Scientist: How does a small helical protein grip a surface where long, charged side chains lie beside aromatic rings and exposed backbone? That is the problem posed by this site on a DUF4440 domain-containing protein from Cytophagales.

The target sequence is: MKRHHFLWGVWGLLFALSTPTWAQTAAQKDQQAIMAQARAFSKAFVAKDTEKIVSFYTKDASIFPNRTKIMQGHEAIRKYWSFNAQVAHLEHKLMPEKIEIVGTTAYDYGYYKGKTQRQGKQASSWQGKYVVVWKKVQGVWKMHLDIWNSVKQ

The starting minibinder, 92 residues long, is: QELSEDEEAELDALSEELRSMAYELLDEIEQAKNNGNFGESYQDMKEYKEEIEELAEKIKSKYGGNPEADSVLEEVDEDLKEIDELLEEMEQ

Backbone model:
Amino acid sequence: MKRHHFLWGVWGLLFALSTPTWAQTAAQKDQQAIMAQARAFSKAFVAKDTEKIVSFYTKDASIFPNRTKIMQGHEAIRKYWSFNAQVAHLEHKLMPEKIEIVGTTAYDYGYYKGKTQRQGKQASSWQGKYVVVWKKVQGVWKMHLDIWNSVKQ
Amino acid sequence: QELSEDEEAELDALSEELRSMAYELLDEIEQAKNNGNFGESYQDMKEYKEEIEELAEKIKSKYGGNPEADSVLEEVDEDLKEIDELLEEMEQ
Repeated sequence: MKRHHFLWGVWGLLFALSTPTWAQTAAQKDQQAIMAQARAFSKAFVAKDTEKIVSFYTKDASIFPNRTKIMQGHEAIRKYWSFNAQVAHLEHKLMPEKIEIVGTTAYDYGYYKGKTQRQGKQASSWQGKYVVVWKKVQGVWKMHLDIWNSVKQ
Repeated sequence: QELSEDEEAELDALSEELRSMAYELLDEIEQAKNNGNFGESYQDMKEYKEEIEELAEKIKSKYGGNPEADSVLEEVDEDLKEIDELLEEMEQ
């Protein structure tokens, strides 16, 4: 009596062995989404687009500007991000150093830099550091807590 | 006299820092005006203005007479006058 010895598919093993590195973890996707939001924020700053900037914040977000009280909510944040027409925004970049994802919350810290020019003056380059707590709201990562301060040259 | 390569680098860094501080304070005064928090920030803004003045004096003491140093000091002196006027007008 002959026995059957082909109970496993070579196809399955070959497929498993050839699995590429294309798969992303949920954390990697969230990190990429947060970095895309940070780039879009910088673009909105250069464009002096106050309403776009406000849209990056949760409705009950808090910002922590230097030398002032904590400012909370979109109305206060809109007032903060109101721009001087006589100042050109030449560059802005958020440079995340670490982003830690915990479910629908993320802890992001890093550096920022920018370049602005007042009409009739030389351009000013400036830089600092930040911590942002992000929250994922209806599939979109938004800034919930945002604190920053300048770093000397 | 000509500055050494190291002195030129130092002057460039200090000049950039000084411009950045003056810009930051002017921007902060504008933000305080827009958000109605000016009175609460007044003392902290005065203290930062003093830091700007200290750095300007450092540059003047070490590099005064150099055309680049004198140029940034003149630019920032105009900024400091504007800062003073704004702080005085907006004091509550």

Colleague: It has to match polar partners while covering nonpolar patches. The structures and outcomes here are all computed predictions, with no experimental check. Each trial mutates the binder and is compared with the reference, the best design so far.

Scientist: How would binding shift if the binder took on S41M?

Colleague: It would likely weaken. Ser41, in the binder's second helix, hydrogen bonds to the backbone of target Arg67. Methionine lacks that hydroxyl and needs more room, which may be why the model finds no reliable pose.

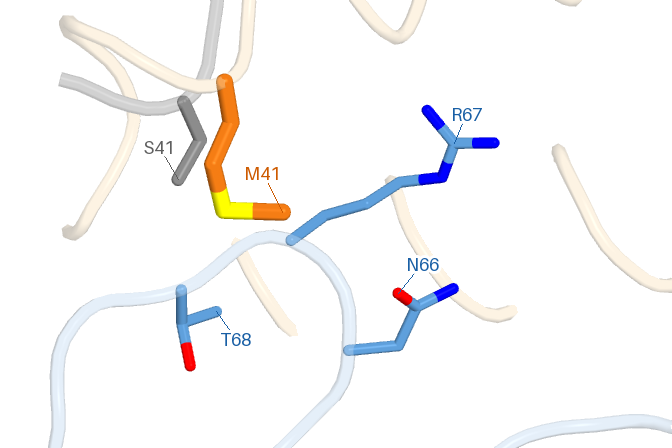
S41M near target Asn66, Arg67 and Thr68, with the old side chain gray, the new one orange and target residues blue. Only one of the repeated predictions is pictured each time, with dashes for its possible hydrogen bonds; only those that persist from model to model count as bonds in the text.

Scientist: What does E17K do to binding?

Colleague: It is predicted to weaken it. Glu17, in the first helix, rests against target Lys152 and Gln153. The mutant's placement is uncertain, but putting a positive charge beside that lysine plausibly causes repulsion.

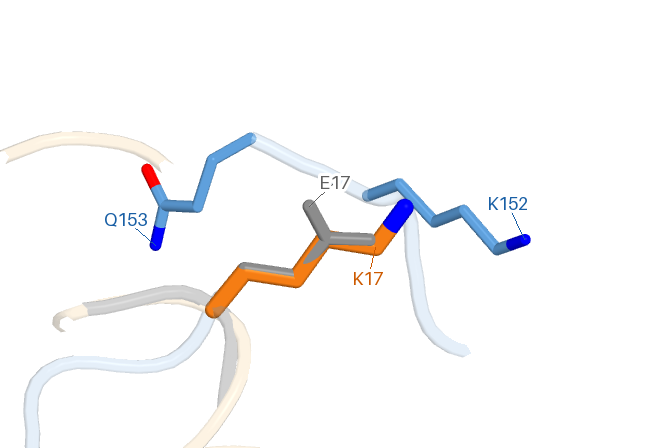
E17K overlaid on the earlier pose, beside target Lys152 and Gln153.

Scientist: Does Y48T improve binding, or is it a liability?

Colleague: It's a predicted liability. Tyr48, in the second helix, lies against target Arg67. A ring offers arginine a broad, flat face that short threonine probably cannot replace, and no convincing complex forms.

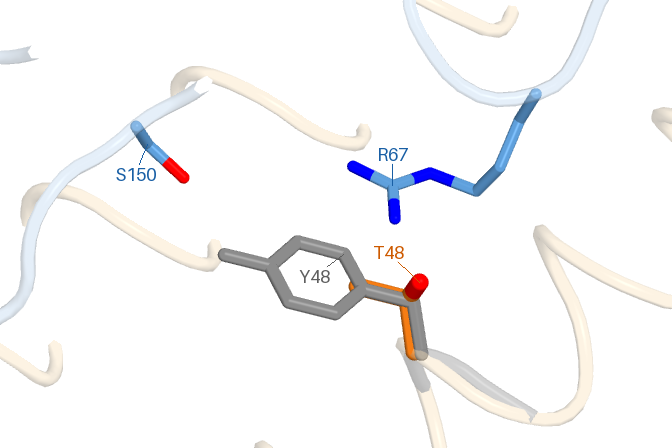
Y48T overlaid on the earlier pose, near target Arg67 and Ser150.

Scientist: How would binding respond to S41Q?

Colleague: It would likely weaken, again with an unsettled pose. Glutamine can hydrogen bond, so polarity alone seems insufficient. Since methionine also fares worse, I infer that reaching the backbone of target Arg67 suits a short side chain.

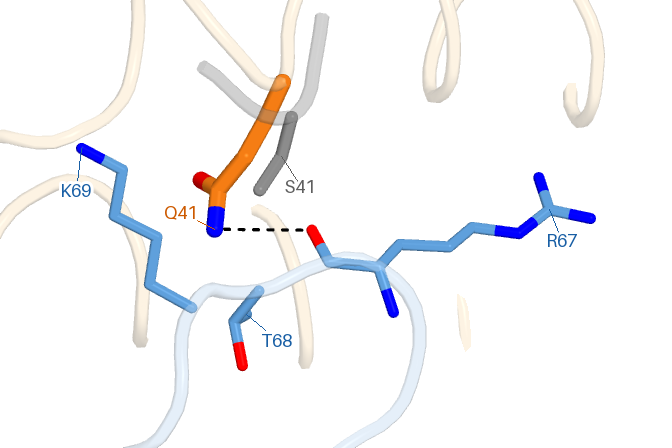
S41Q beside target Arg67, Thr68 and Lys69.

Scientist: What do D44N, E78S and E82V do together?

Colleague: They weaken predicted binding and leave the docking in doubt. Binder Asp44 sits against target Arg67, while Glu78 and Glu82, in the third helix, form salt bridges with target Lys121 and Arg118. Removing acids opposite basic residues may explain it, though no single mutation can be blamed.

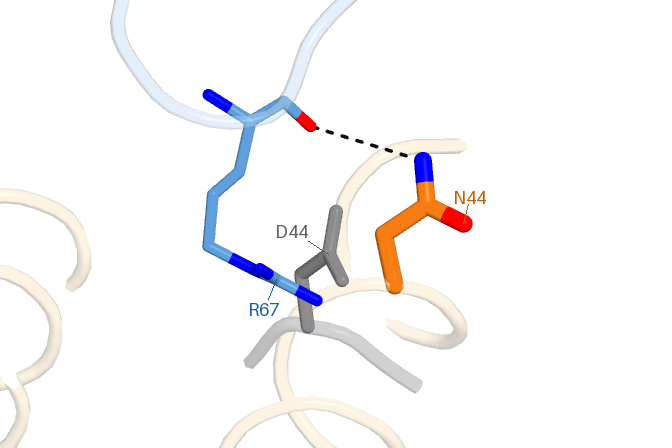
D44N beside target Arg67.

Scientist: Is N35V an improvement or a liability?

Colleague: An improvement in the model, and it becomes the reference. Asn35, at the end of the first helix, touches target Met71 and Lys79. Valine keeps both and adds Tyr80, so a nonpolar side chain seems to suit this patch. Elsewhere, binder Arg19 settles against target Gln122, and binder Ser20 bonds to the backbone of target Ser125. Binder Glu16 leaves target Gln153, and binder Glu24 loses its salt bridge to target Arg67.

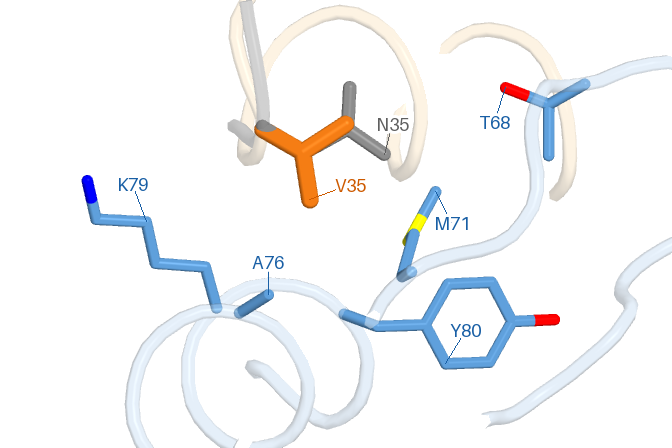
N35V among target Thr68, Met71, Ala76, Lys79 and Tyr80.

Scientist: How would binding shift with R19L, S20A and E24A?

Colleague: It would likely weaken sharply. These first-helix residues supply the contacts with target Gln122 and Ser125 just described, plus a hydrogen bond from Glu24 to target Ser150. None of the replacement side chains can hydrogen bond, which may explain the lack of a dependable pose, but their effects are inseparable.

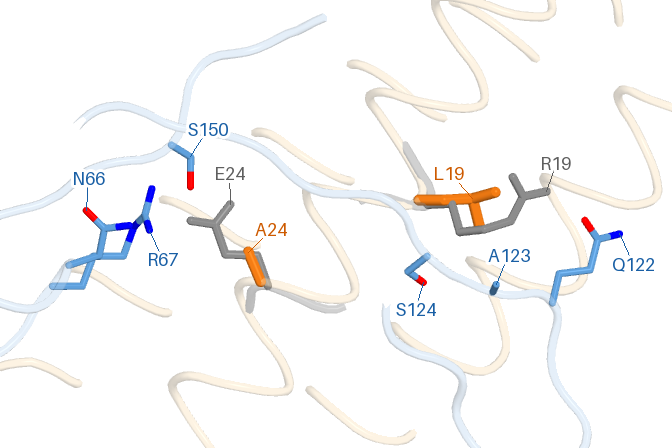
E24A and R19L overlaid on the earlier pose, near target Asn66, Arg67, Gln122, Ser124 and Ser150.

Scientist: What does E75H do?

Colleague: It greatly weakens predicted binding, with no trustworthy pose. Glu75, in the third helix, only grazes target Arg118, Lys121 and Gln122, so direct contacts don't explain so large a drop. Its negative charge may help at a distance.

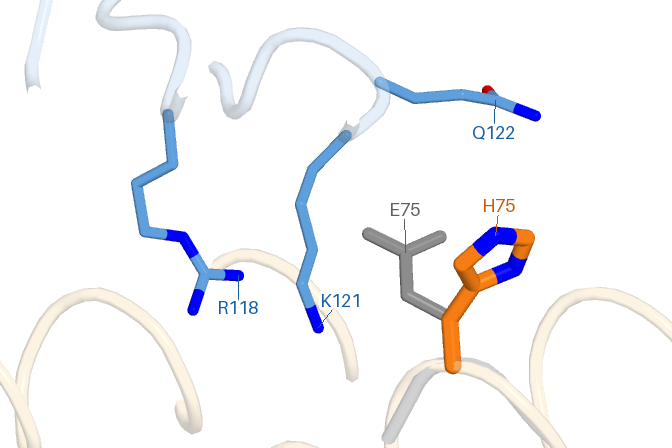
E75H overlaid on the earlier pose, near target Arg118, Lys121 and Gln122.

Scientist: Does Q31L help binding or hurt it?

Colleague: It is predicted to hurt badly. In the reference, first-helix Gln31 lies against target Tyr80 and bonds to the backbone of target Ser82. The mutant has no clear placement. Leucine is branched and wholly nonpolar, and this spot may prefer a flexible chain with a polar tip.

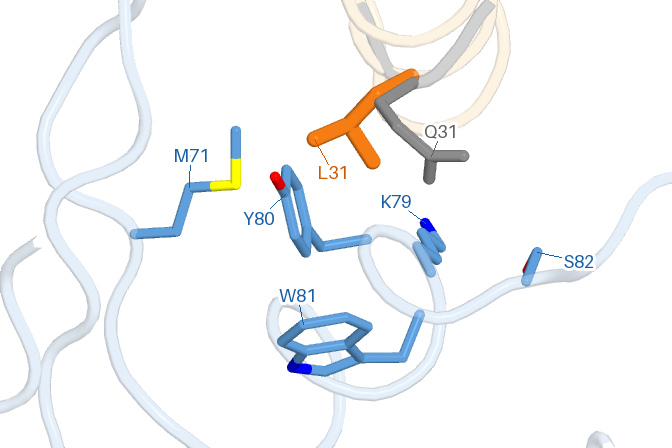
Q31L overlaid on the earlier pose, near target Lys79, Tyr80, Trp81 and Ser82.

Scientist: How would binding change with E17P?

Colleague: It would likely weaken, and the pose becomes uncertain. Binder Glu17 now only brushes target Lys152 and Gln153. Like lysine, proline removes an acid near that positive charge, and it may also distort the first helix.

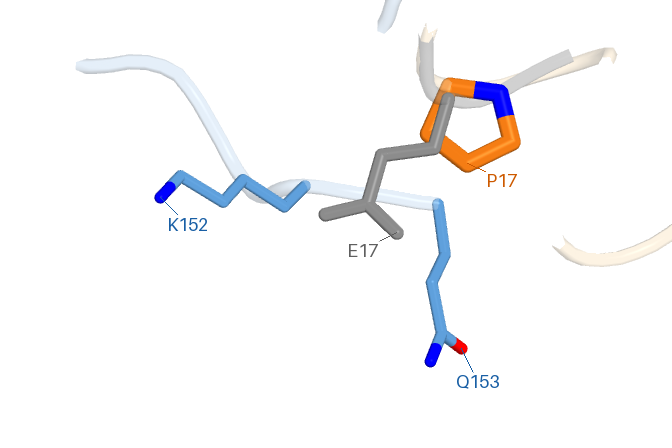
E17P beside target Lys152 and Gln153.

Scientist: What does L26F do to binding?

Colleague: It strengthens predicted binding greatly, and joins N35V in the reference. Leu26, in the first helix, hardly reaches target Arg118, whereas phenylalanine packs against it. The ring probably supplies extra reach and a face that suits arginine's flat, positive tip.

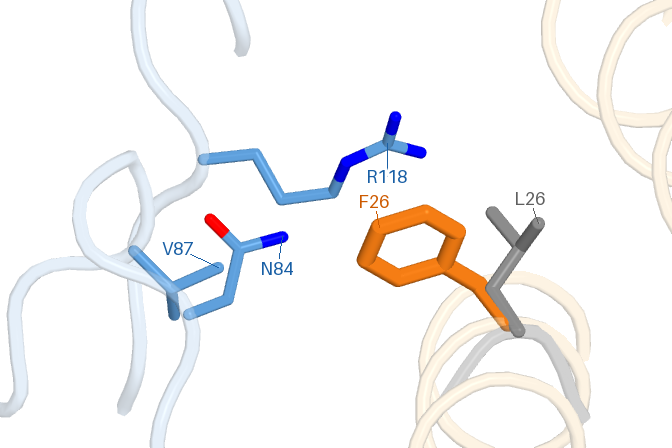
L26F near target Asn84, Val87 and Arg118.

Scientist: Do Y23W, Q31K and M45F improve binding, or are they a liability?

Colleague: They improve it in the prediction, and all three enter the reference. Trp23, in the first helix, keeps tyrosine's contacts with target Val87, Thr116, Arg118, Ser124 and Trp126, including the hydrogen bond to Thr116. Lys31 retains target Tyr80 and adds Trp81, rings that can suit a long, positive side chain. In the second helix, Phe45 presses against target Arg67, which methionine only skimmed. The credit belongs to the set.

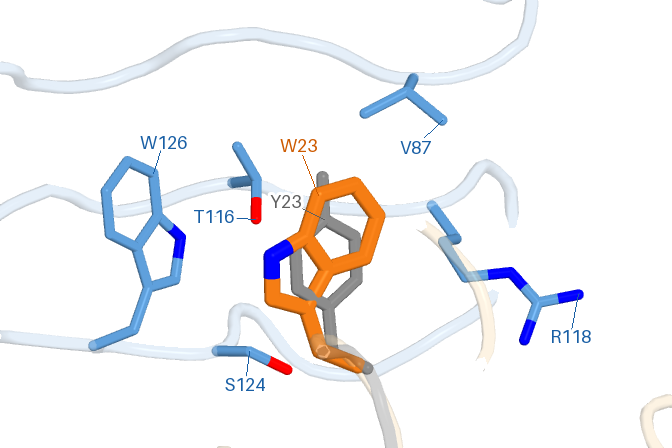
Y23W among target Val87, Thr116, Arg118, Ser124 and Trp126.

Scientist: How would binding shift with V35D?

Colleague: It would likely weaken severely. Of valine's target partners, Met71, Lys79 and Tyr80, aspartate keeps only Met71. Binder Lys31, Asn37 and Asp44 also lose their respective contacts with target Trp81, Thr68 and Arg67. With valine ahead of both asparagine and aspartate, this patch appears to want nonpolar packing, despite the nearby lysine.

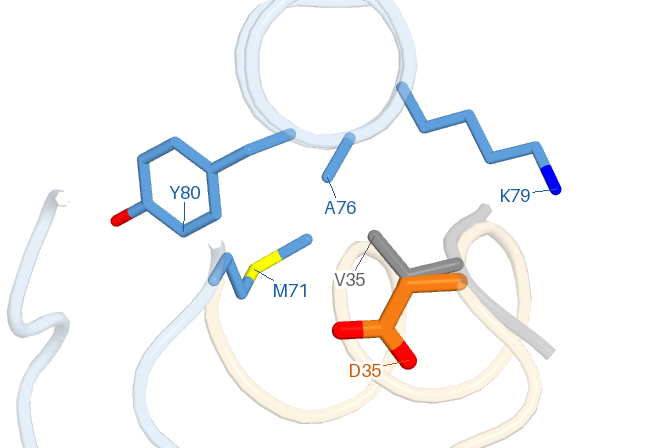
V35D near target Met71, Ala76, Lys79 and Tyr80.

Scientist: What do D44E, Y48F and P67E do?

Colleague: Nothing notable; predicted binding holds steady, so they are not kept. Binder Glu44 and Phe48 still lie against target Arg67, and the binder's own position 67, in the third helix, has no lasting target contact either way. Binder Ser20 gains packing and a hydrogen bond with target Gln153, and binder Ser41 bonds to target Thr68, without net benefit. Taken with Y48T, this suggests that the ring at 48 matters more than the hydroxyl.

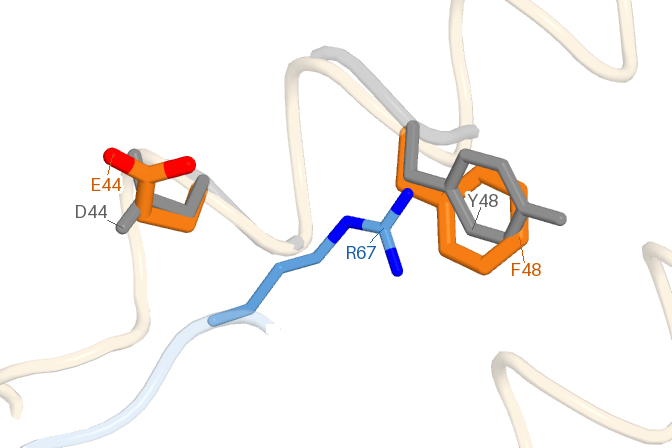
D44E and Y48F beside target Arg67.

Scientist: Are E30R, K31H and F45R an improvement or a liability?

Colleague: A major predicted liability, with no credible pose. In the reference, first-helix Glu30 touches and hydrogen bonds to target Asn84, Lys31 meets target Tyr80 and Trp81, and Phe45 covers target Arg67. Arginine at 45 could repel Arg67, histidine lacks lysine's reach, and the charge at 30 is reversed. Any of these could contribute.

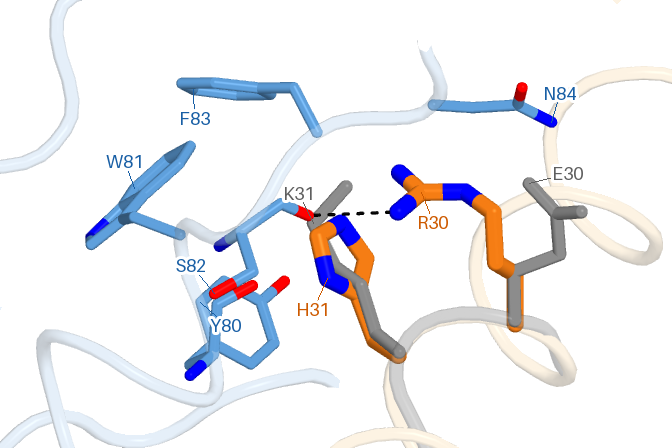
K31H and E30R overlaid on the earlier pose, near target Tyr80, Trp81, Ser82, Phe83 and Asn84.

Scientist: How would binding shift with R19L, W23Y and N34H?

Colleague: It would likely weaken a great deal, and the binder docks differently. Leu19 loses arginine's contact with target Gln122. Tyr23 leaves the patch around target Trp126 and bonds to the backbone of target Ser150. His34, late in the first helix, meets Trp126, whereas asparagine bonded to the backbone of target Ser82. Binder Lys31 and Asn37 also lose target Trp81 and Thr68. Tyrosine worked at 23 earlier, so I suspect the other mutations, but neither is isolated.

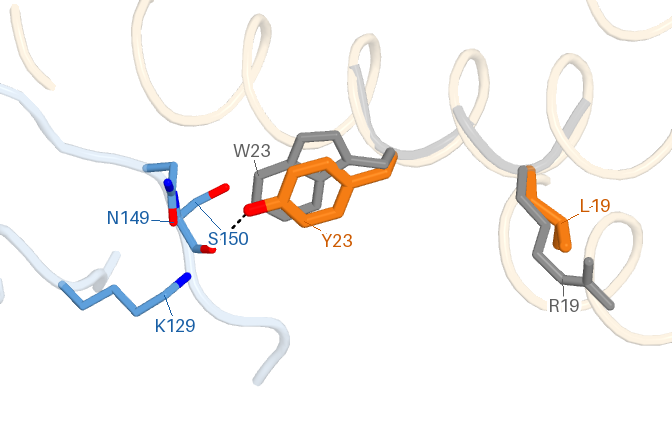
W23Y and R19L with the old binder overlaid on the new pose, near target Lys129, Asn149 and Ser150.

Scientist: Which design comes out best overall?

Colleague: The one carrying Y23W, L26F, Q31K, V35 from N35V, and M45F. It is predicted to bind far better than the start, with a confidently modelled interface.

Its sequence is: QELSEDEEAELDALSEELRSMAWELFDEIEKAKNVGNFGESYQDFKEYKEEIEELAEKIKSKYGGNPEADSVLEEVDEDLKEIDELLEEMEQ

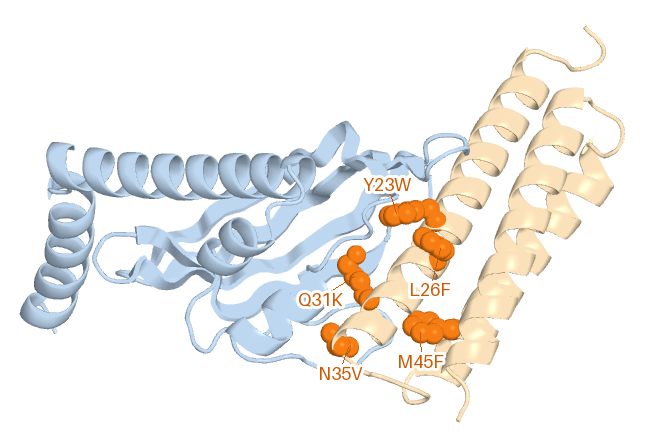
The final complex, with the target pale blue, the binder pale orange and side chains that differ from the start as orange spheres.

Scientist: So what does this target want from a binder?

Colleague: The predictions favor rings against its arginines: binder Phe26 on target Arg118, and binder Phe45 and an aromatic at 48 on target Arg67. They also favor a large aromatic at binder position 23 near target Trp126, and nonpolar Val35 against target Met71, Lys79 and Tyr80. Phe26 and Val35 have the clearest support, since each improves the prediction alone.

Around these, the model favors a short Ser41 for the backbone of target Arg67, and a long, polar-tipped residue at binder position 31. The best design keeps binder Arg19, Glu24, Glu30 and Asn34 opposite polar target groups, and acids at binder positions 17, 28, 40, 44, 75, 79 and 82 near the target's lysines and arginines.

The predictions argue against bulk at binder position 41, aspartate at 35, leucine at 31, threonine at 48, and lysine or proline at 17. They also discourage stripping hydrogen-bonding groups or acids from the interface, even an acid as lightly engaged as Glu75.